Interviewer: A tyrosine sits among the helices of this binding site on a bacterial HTH hxlR-type domain-containing protein. The target's sequence is: MKVIKNQPIPSRAECAGSLKNVLDALYVLNGKWKLALILSLVQSSKRFNEIQNEVSGISSKVLAKELKDLELNDFIKRNVYPTQPVSIVYEATSYSLTLKNVLTELSSWGEQHREKVKQSMRKQS

The starting design, a 92-residue minibinder, is: SAKERREAARERRRAALRRELMALDVEHDELLAGGDPSDEEMVRVLAVLARIQEVQLALIATKEEEYEDDAGEESEEARELREADRRAERRQ

Predicted complex (target, then binder):
């Protein structure tokens, strides 16, 4: 059940700042593979081949590039373990875990919107 | 090679777009630093936001281009990662 919050009317500065923040968030989350990779590694740490098997359709070259970009931006960490032979394991950082609330709210909104569309179609039939 | 030249050109375009985006971010923040913008300042704020979006979309387009160029490919680095992973699996 949704709770409607009473809030004052936001100022123009607040609206402009919020719009920029939304644009930045959509830009950061953009990409065919980025969310799938983050969600995969949030669930468990994995080796390269395990990630590729779980994220269907990604090529090895694209996966390697995406993992480097995600590591550079602190969404994931690349761990090198001194086993014999050496083991390389990727895991989500705590920074990636801050996206959990965002994804939960998007999922909730998407479900509600889908139900709204379904009810509109039932009224028309 | 032609592919390497395309990749280099793409990276130059990205660098220029990222520099512009950084400057736009600074301008946006400066325009809002004094609180609510005037009507005149708001016109500039909206122009800056529109340009930010244009630059972000241009950067997204370069990424889509890269995905298409790299679809189904394996780099030497990716091969090395897969082989290291296979060796680790075979140890036990």
């Amino acid at each position: 059940m949704k709770v409607i919050k009473n809030q004052p009317i936001p100022s123009r500065a607040e609206c402009a700042g919020s719009l920029k923040n939304v644009l930045d968030a959509l830009y950061v989350l953009n990409g065919k593979w980025k969310l799938a990779l983050i969600l995969s590694l949030v669930q468990s740490s994995k080796r390269f081949n395990e990630i590729q098997n779980e994220v269907s359709g990604i090529s090895s070259k694209v996966l390697a590039k995406e993992l480097k970009d995600l590591e550079l931006n602190d969404f994931i960490k690349r761990n090198v373990y001194p086993t014999q032979p050496v083991s390389i394991v990727y895991e989500a950082t705590s920074y990636s875990l801050t996206l959990k609330n965002v994804l939960t709210e998007l999922s909730s909104w998407g479900e509600q919107h889908r139900e709204k569309v379904k009810q509109s179609m039932r009224k028309q039939s | 090679s032609a592919k390497e030249r395309r990749e280099a050109a793409r990276e130059r375009r990205r660098a220029a777009l990222r520099r512009e985006l950084m400057a736009l971010d600074v301008e946006h923040d400066e325009l809002l630093a004094g609180g609510d913008p005037s009507d005149e300042e708001m016109v500039r704020v909206l122009a800056v936001l529109a340009r930010i979006q244009e630059v972000q979309l241009a950067l997204i387009a370069t990424k889509e281009e890269e995905y298409e160029d790299d679809a189904g490919e394996e780099s030497e680095e990716a091969r090395e990662l897969r082989e290291a992973d296979r060796r680790a699996e075979r140890r036990q």

What kind of evidence do we have?

Designer: Every structure and binding effect here is inferred by computation, not observed.

Interviewer: Would changing the binder's serine 38 to aspartate, lysine 63 to leucine and glutamate 73 to glutamine strengthen its grip?

Designer: No, the predicted grip weakens. Asp38 gains a backbone hydrogen bond to target Arg12, but positions 63 and 73 lose salt bridges to target Glu66 and Lys61. No substitution can be blamed individually.

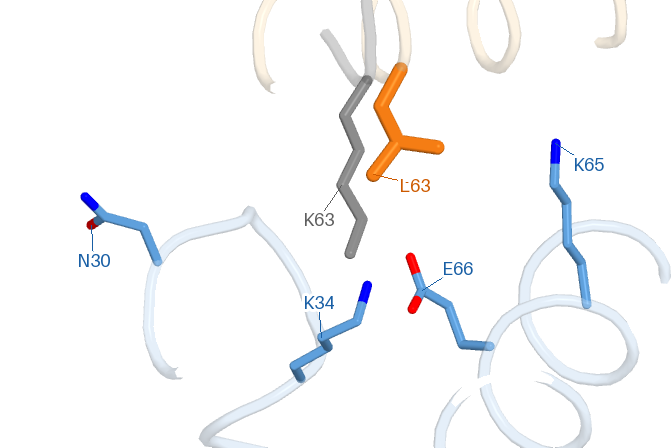
Lysine 63 to leucine near target Lys34, Lys65 and Glu66, with the old side chain gray, the new one orange and target residues blue. Only one of the repeated predictions is pictured each time, with dashes for its possible hydrogen bonds; the discussion ignores those that don't recur across predictions.

Interviewer: Does aspartate 85 to tyrosine compromise binding relative to the running best?

Designer: Yes, in the predictions it does. In the binder's third helix, Asp85 pairs with target Arg47 and hydrogen-bonds to target Asn49. Tyrosine only rests against the arginine, probably a poor exchange for those polar bonds.

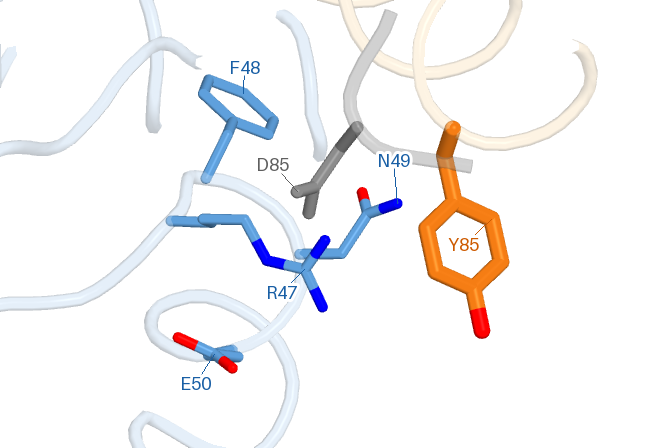
Aspartate 85 to tyrosine beside target Arg47 and Asn49.

Interviewer: Is the aspartate 25 to glutamine variant a poorer binder?

Designer: Yes, it is expected to be poorer. This first-helix residue still touches target Lys20 but loses their salt bridge, which apparently matters more than relieving repulsion from target Asp24.

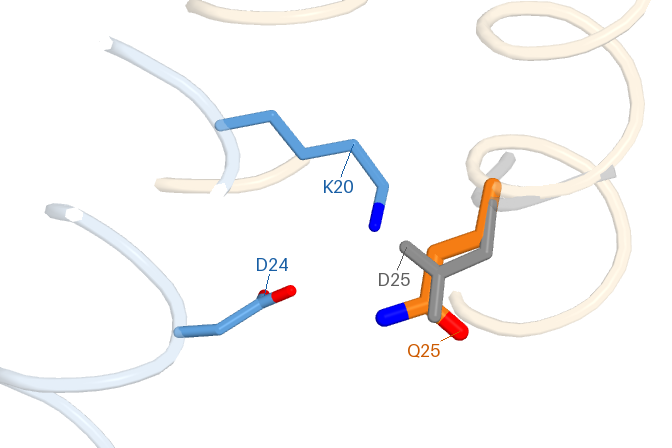
Aspartate 25 to glutamine with target Lys20 and Asp24.

Interviewer: Would histidine 28 to phenylalanine strengthen the grip?

Designer: Yes, it strengthens predicted binding and becomes the running best. Histidine lies against target Lys20, while phenylalanine also covers Ala16 and Gly17. Those small residues plausibly leave room for a nonpolar ring to settle against the helix.

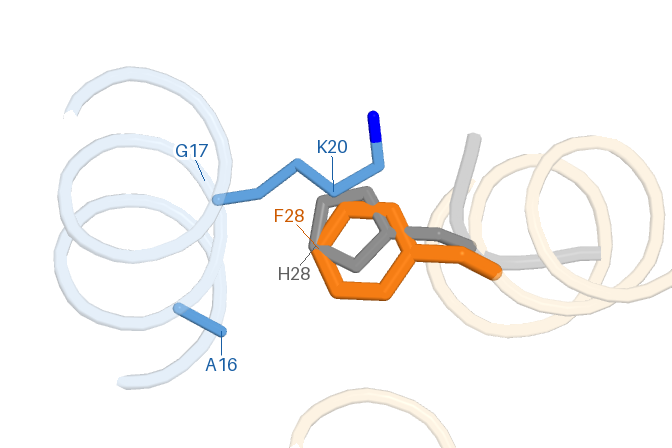
Histidine 28 to phenylalanine with target Ala16, Gly17 and Lys20.

Interviewer: Do aspartate 25 to glutamine, alanine 78 to asparagine and arginine 86 to asparagine compromise binding?

Designer: Yes, severely, by prediction. The bridge to target Lys20 goes again, and Asn78 only grazes target Ser60, where alanine sat snugly. Asn86 adds a hydrogen bond to target Asn49, evidently not enough to compensate.

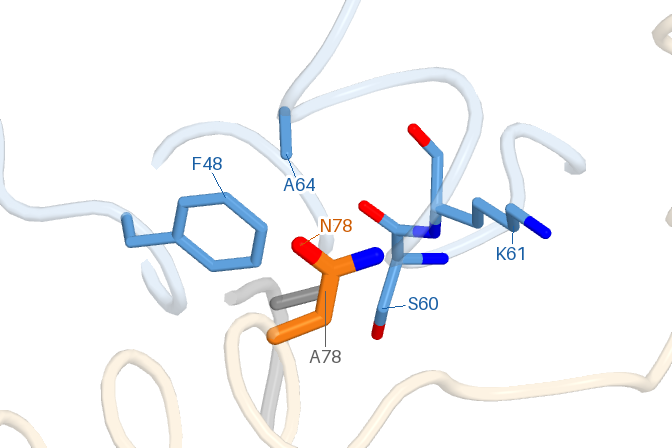
Alanine 78 to asparagine near target Phe48, Ser60, Lys61 and Ala64.

Interviewer: Is the aspartate 85 to histidine variant a poorer binder?

Designer: Yes, a poorer one as modelled. Like tyrosine, histidine touches target Arg47 without the salt bridge or the hydrogen bonds to Asn49. Both results suggest this spot suits a small acid.

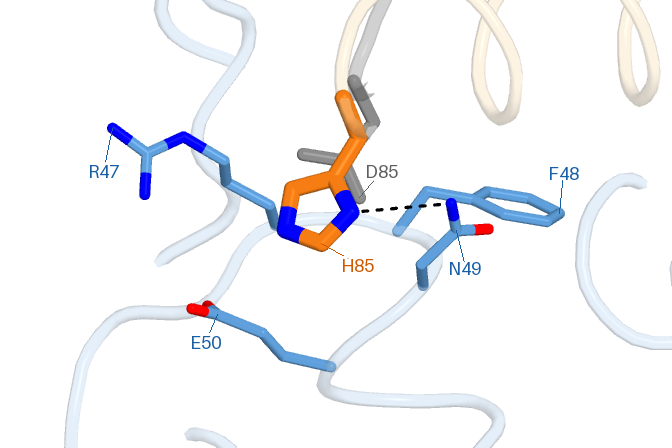
Aspartate 85 to histidine beside target Arg47 and Asn49.

Interviewer: Would methionine 42 to phenylalanine tighten the hold?

Designer: No, predicted binding stays roughly where it was. Either side chain leans from the binder's second helix onto target Arg12, so methionine stays.

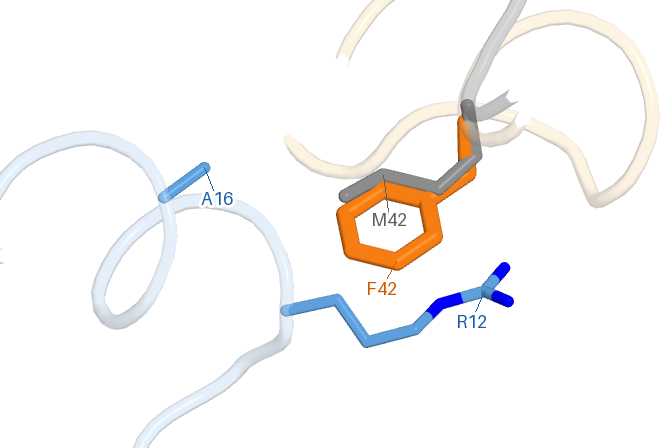
Methionine 42 to phenylalanine with target Arg12 and Ala16.

Interviewer: Does glutamate 74 to tyrosine compromise binding?

Designer: No, it is predicted to match the running best. This loop residue goes from brushing the target to lying against its Lys61 and Lys65. Salt bridges from binder Glu7 and Lys63 disappear, perhaps cancelling the gain.

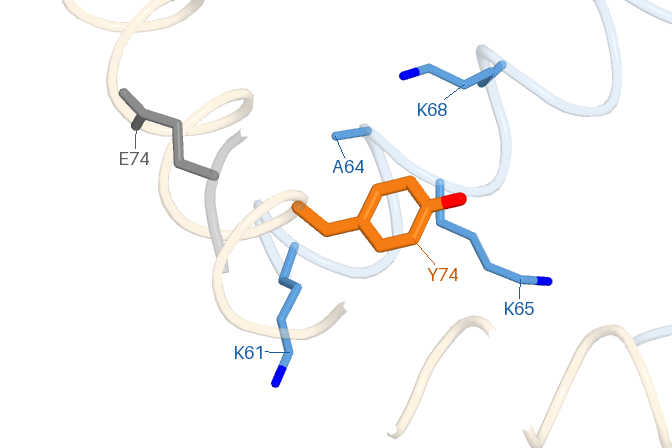
Glutamate 74 to tyrosine near target Lys61 and Lys65, with the old binder laid onto the new pose.

Interviewer: Is a variant with aspartate 25 to glutamate, glutamine 56 to tyrosine and isoleucine 60 to methionine a poorer binder?

Designer: No, it is computed to be equivalent. Glu25 preserves the bridge to target Lys20. Tyr56 keeps the hydrogen bond to target Asp24 and reaches Leu23, while Met60, like isoleucine, meets target Tyr27 and Asn30. The main interactions survive, but nothing is carried forward.

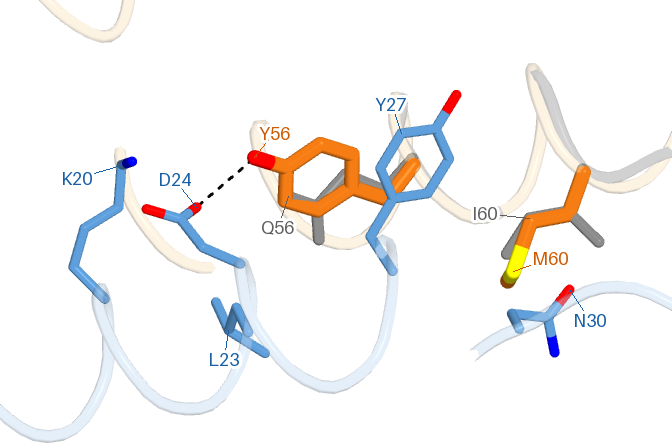
Glutamine 56 to tyrosine and isoleucine 60 to methionine near target Leu23, Asp24, Tyr27 and Asn30.

Interviewer: Would arginine 86 to glutamine strengthen the grip?

Designer: No, the modelled grip is little changed. Both side chains merely skim target Asn49.

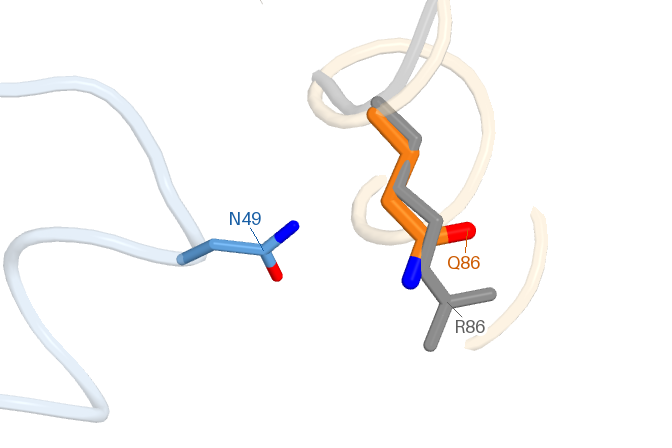
Arginine 86 to glutamine beside target Asn49.

Interviewer: Does aspartate 70 to lysine compromise binding?

Designer: Yes, predicted binding suffers. Asp70 bridges target Lys61 and Lys65, and its backbone hydrogen-bonds to target Ser59. Lysine makes no lasting contact, probably because it brings positive charge to an already positive patch.

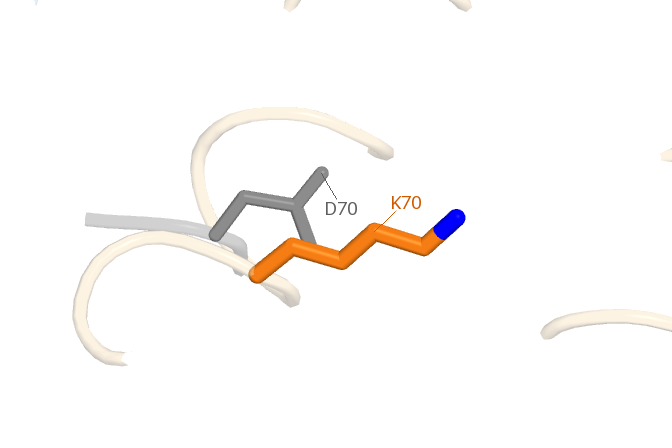
Aspartate 70 to lysine, with the old binder laid onto the new pose and no target residue close enough to draw.

Interviewer: Is a variant with leucine 59 to alanine, arginine 82 to phenylalanine and arginine 86 to valine a poorer binder?

Designer: No, an equivalent one by prediction. Ala59 still meets target Tyr27. Phe82 touches target Asn49 but loses its backbone hydrogen bond there and its contacts with target Phe48 and Ser60, while Val86 has no lasting partner. The contacts don't explain why this costs so little.

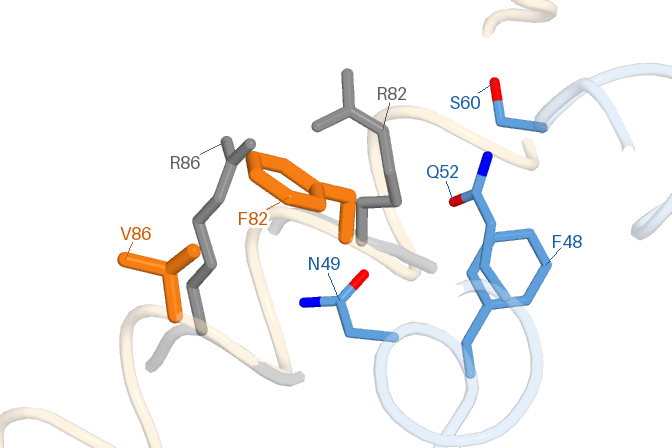
Arginine 82 to phenylalanine and arginine 86 to valine near target Phe48, Asn49 and Ser60.

Interviewer: Would methionine 42 to phenylalanine, leucine 46 to methionine and threonine 62 to valine strengthen the grip?

Designer: Yes, predicted binding strengthens, and all three join Phe28 in the running best. Phe42 still leans on target Arg12, Met46 just reaches target Ala16, and position 62 stays clear of the target. Phe42 alone made little difference, so the gain presumably involves the others or the combination. The contacts offer no clear reason.

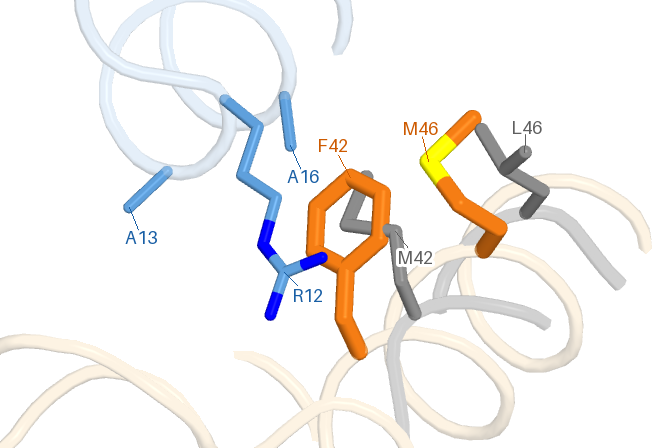
Methionine 42 to phenylalanine and leucine 46 to methionine near target Arg12, Ala13 and Ala16.

Interviewer: Does arginine 5 to glutamate compromise binding?

Designer: No, expected binding is about the same. Neither residue engages the target, which probably explains why reversing this charge is tolerated.

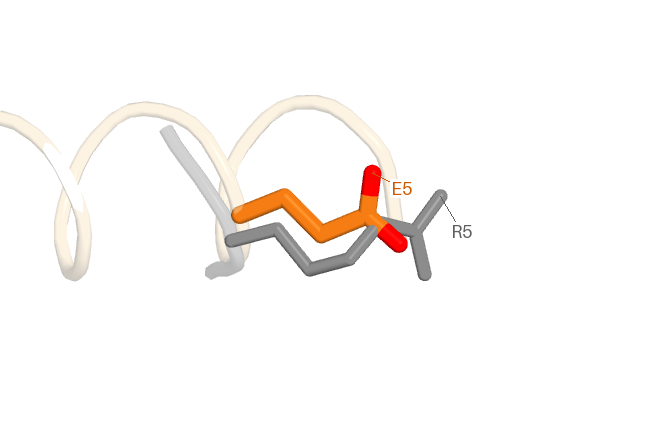
Arginine 5 to glutamate, with no target residue close enough to draw.

Interviewer: Is a variant with isoleucine 52 to tryptophan, glutamate 66 to valine and glutamate 74 to threonine a poorer binder?

Designer: Yes, it is modelled as poorer. Trp52 extends beyond target Lys20 to Leu23 and hydrogen-bonds to Asp24, while Thr74 touches target Lys61. However, binder position 66 loses its bridge to target Lys65. That loss or tryptophan's bulk could be responsible.

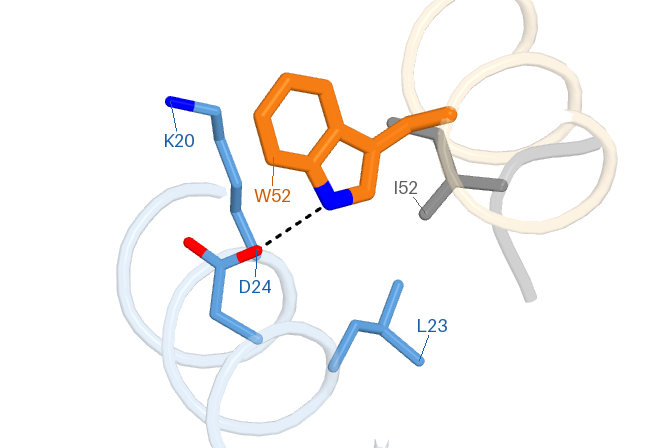
Isoleucine 52 to tryptophan with target Lys20, Leu23 and Asp24.

Interviewer: Would lysine 3 to arginine, phenylalanine 28 to alanine and aspartate 70 to glutamine strengthen the grip?

Designer: No, the predicted grip is far weaker. Ala28 uncovers target Ala16 and Gly17. Gln70 hydrogen-bonds to target Lys61 but gives up both salt bridges, and Arg3 has no lasting contact. The losses at 28 and 70 fit earlier results, though their shares cannot be separated.

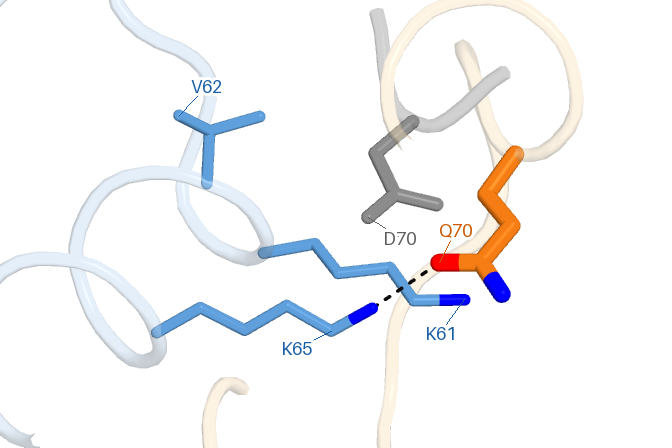
Aspartate 70 to glutamine with target Lys61, Val62 and Lys65.

Interviewer: Does glutamate 73 to glutamine compromise binding?

Designer: No, it matches the running best in the predictions. Both residues lie against target Lys61 and share a backbone hydrogen bond with it. Glu73 forms no salt bridge in the running best, so its charge seems dispensable here.

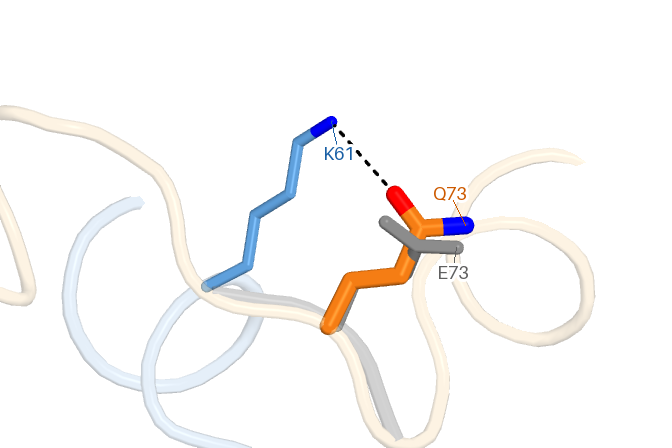
Glutamate 73 to glutamine beside target Lys61.

Interviewer: Which design comes out best overall?

Designer: The one carrying Phe28, Phe42, Met46 and Val62. It is predicted to bind far better than the start, with a confidently modelled interface. Its sequence is: SAKERREAARERRRAALRRELMALDVEFDELLAGGDPSDEEFVRVMAVLARIQEVQLALIAVKEEEYEDDAGEESEEARELREADRRAERRQ

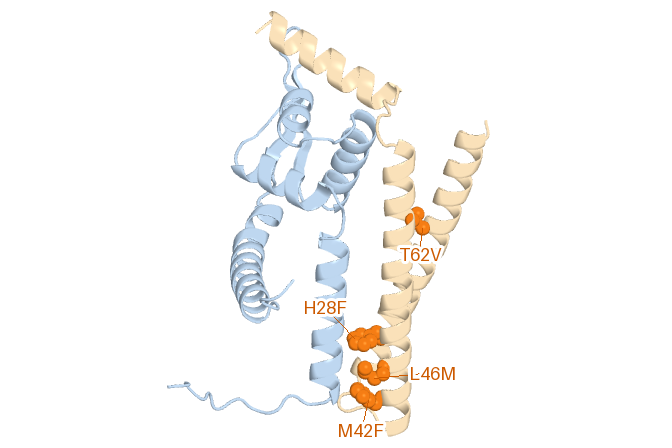
The final complex, with the target pale blue, the binder pale orange and side chains that differ from the start as orange spheres.

Interviewer: What does this target want from a binder?

Designer: The predictions favor acids facing its positive residues: position 25 at target Lys20, Asp70 between target Lys61 and Lys65, and Asp85 at target Arg47 and Asn49. They also favor phenylalanine at 28, over target Ala16 and Gly17, and the grouping of Phe42, Met46 and Val62. Nonpolar side chains at binder positions 49, 52, 59 and 60 line the target helix from Leu19 to Tyr27, though none is tested alone.

They disfavor removing the charge at 25, reversing it at 70, or putting a ring at 85. Extra contact is not enough, and seems a poor trade when it costs a well-placed salt bridge.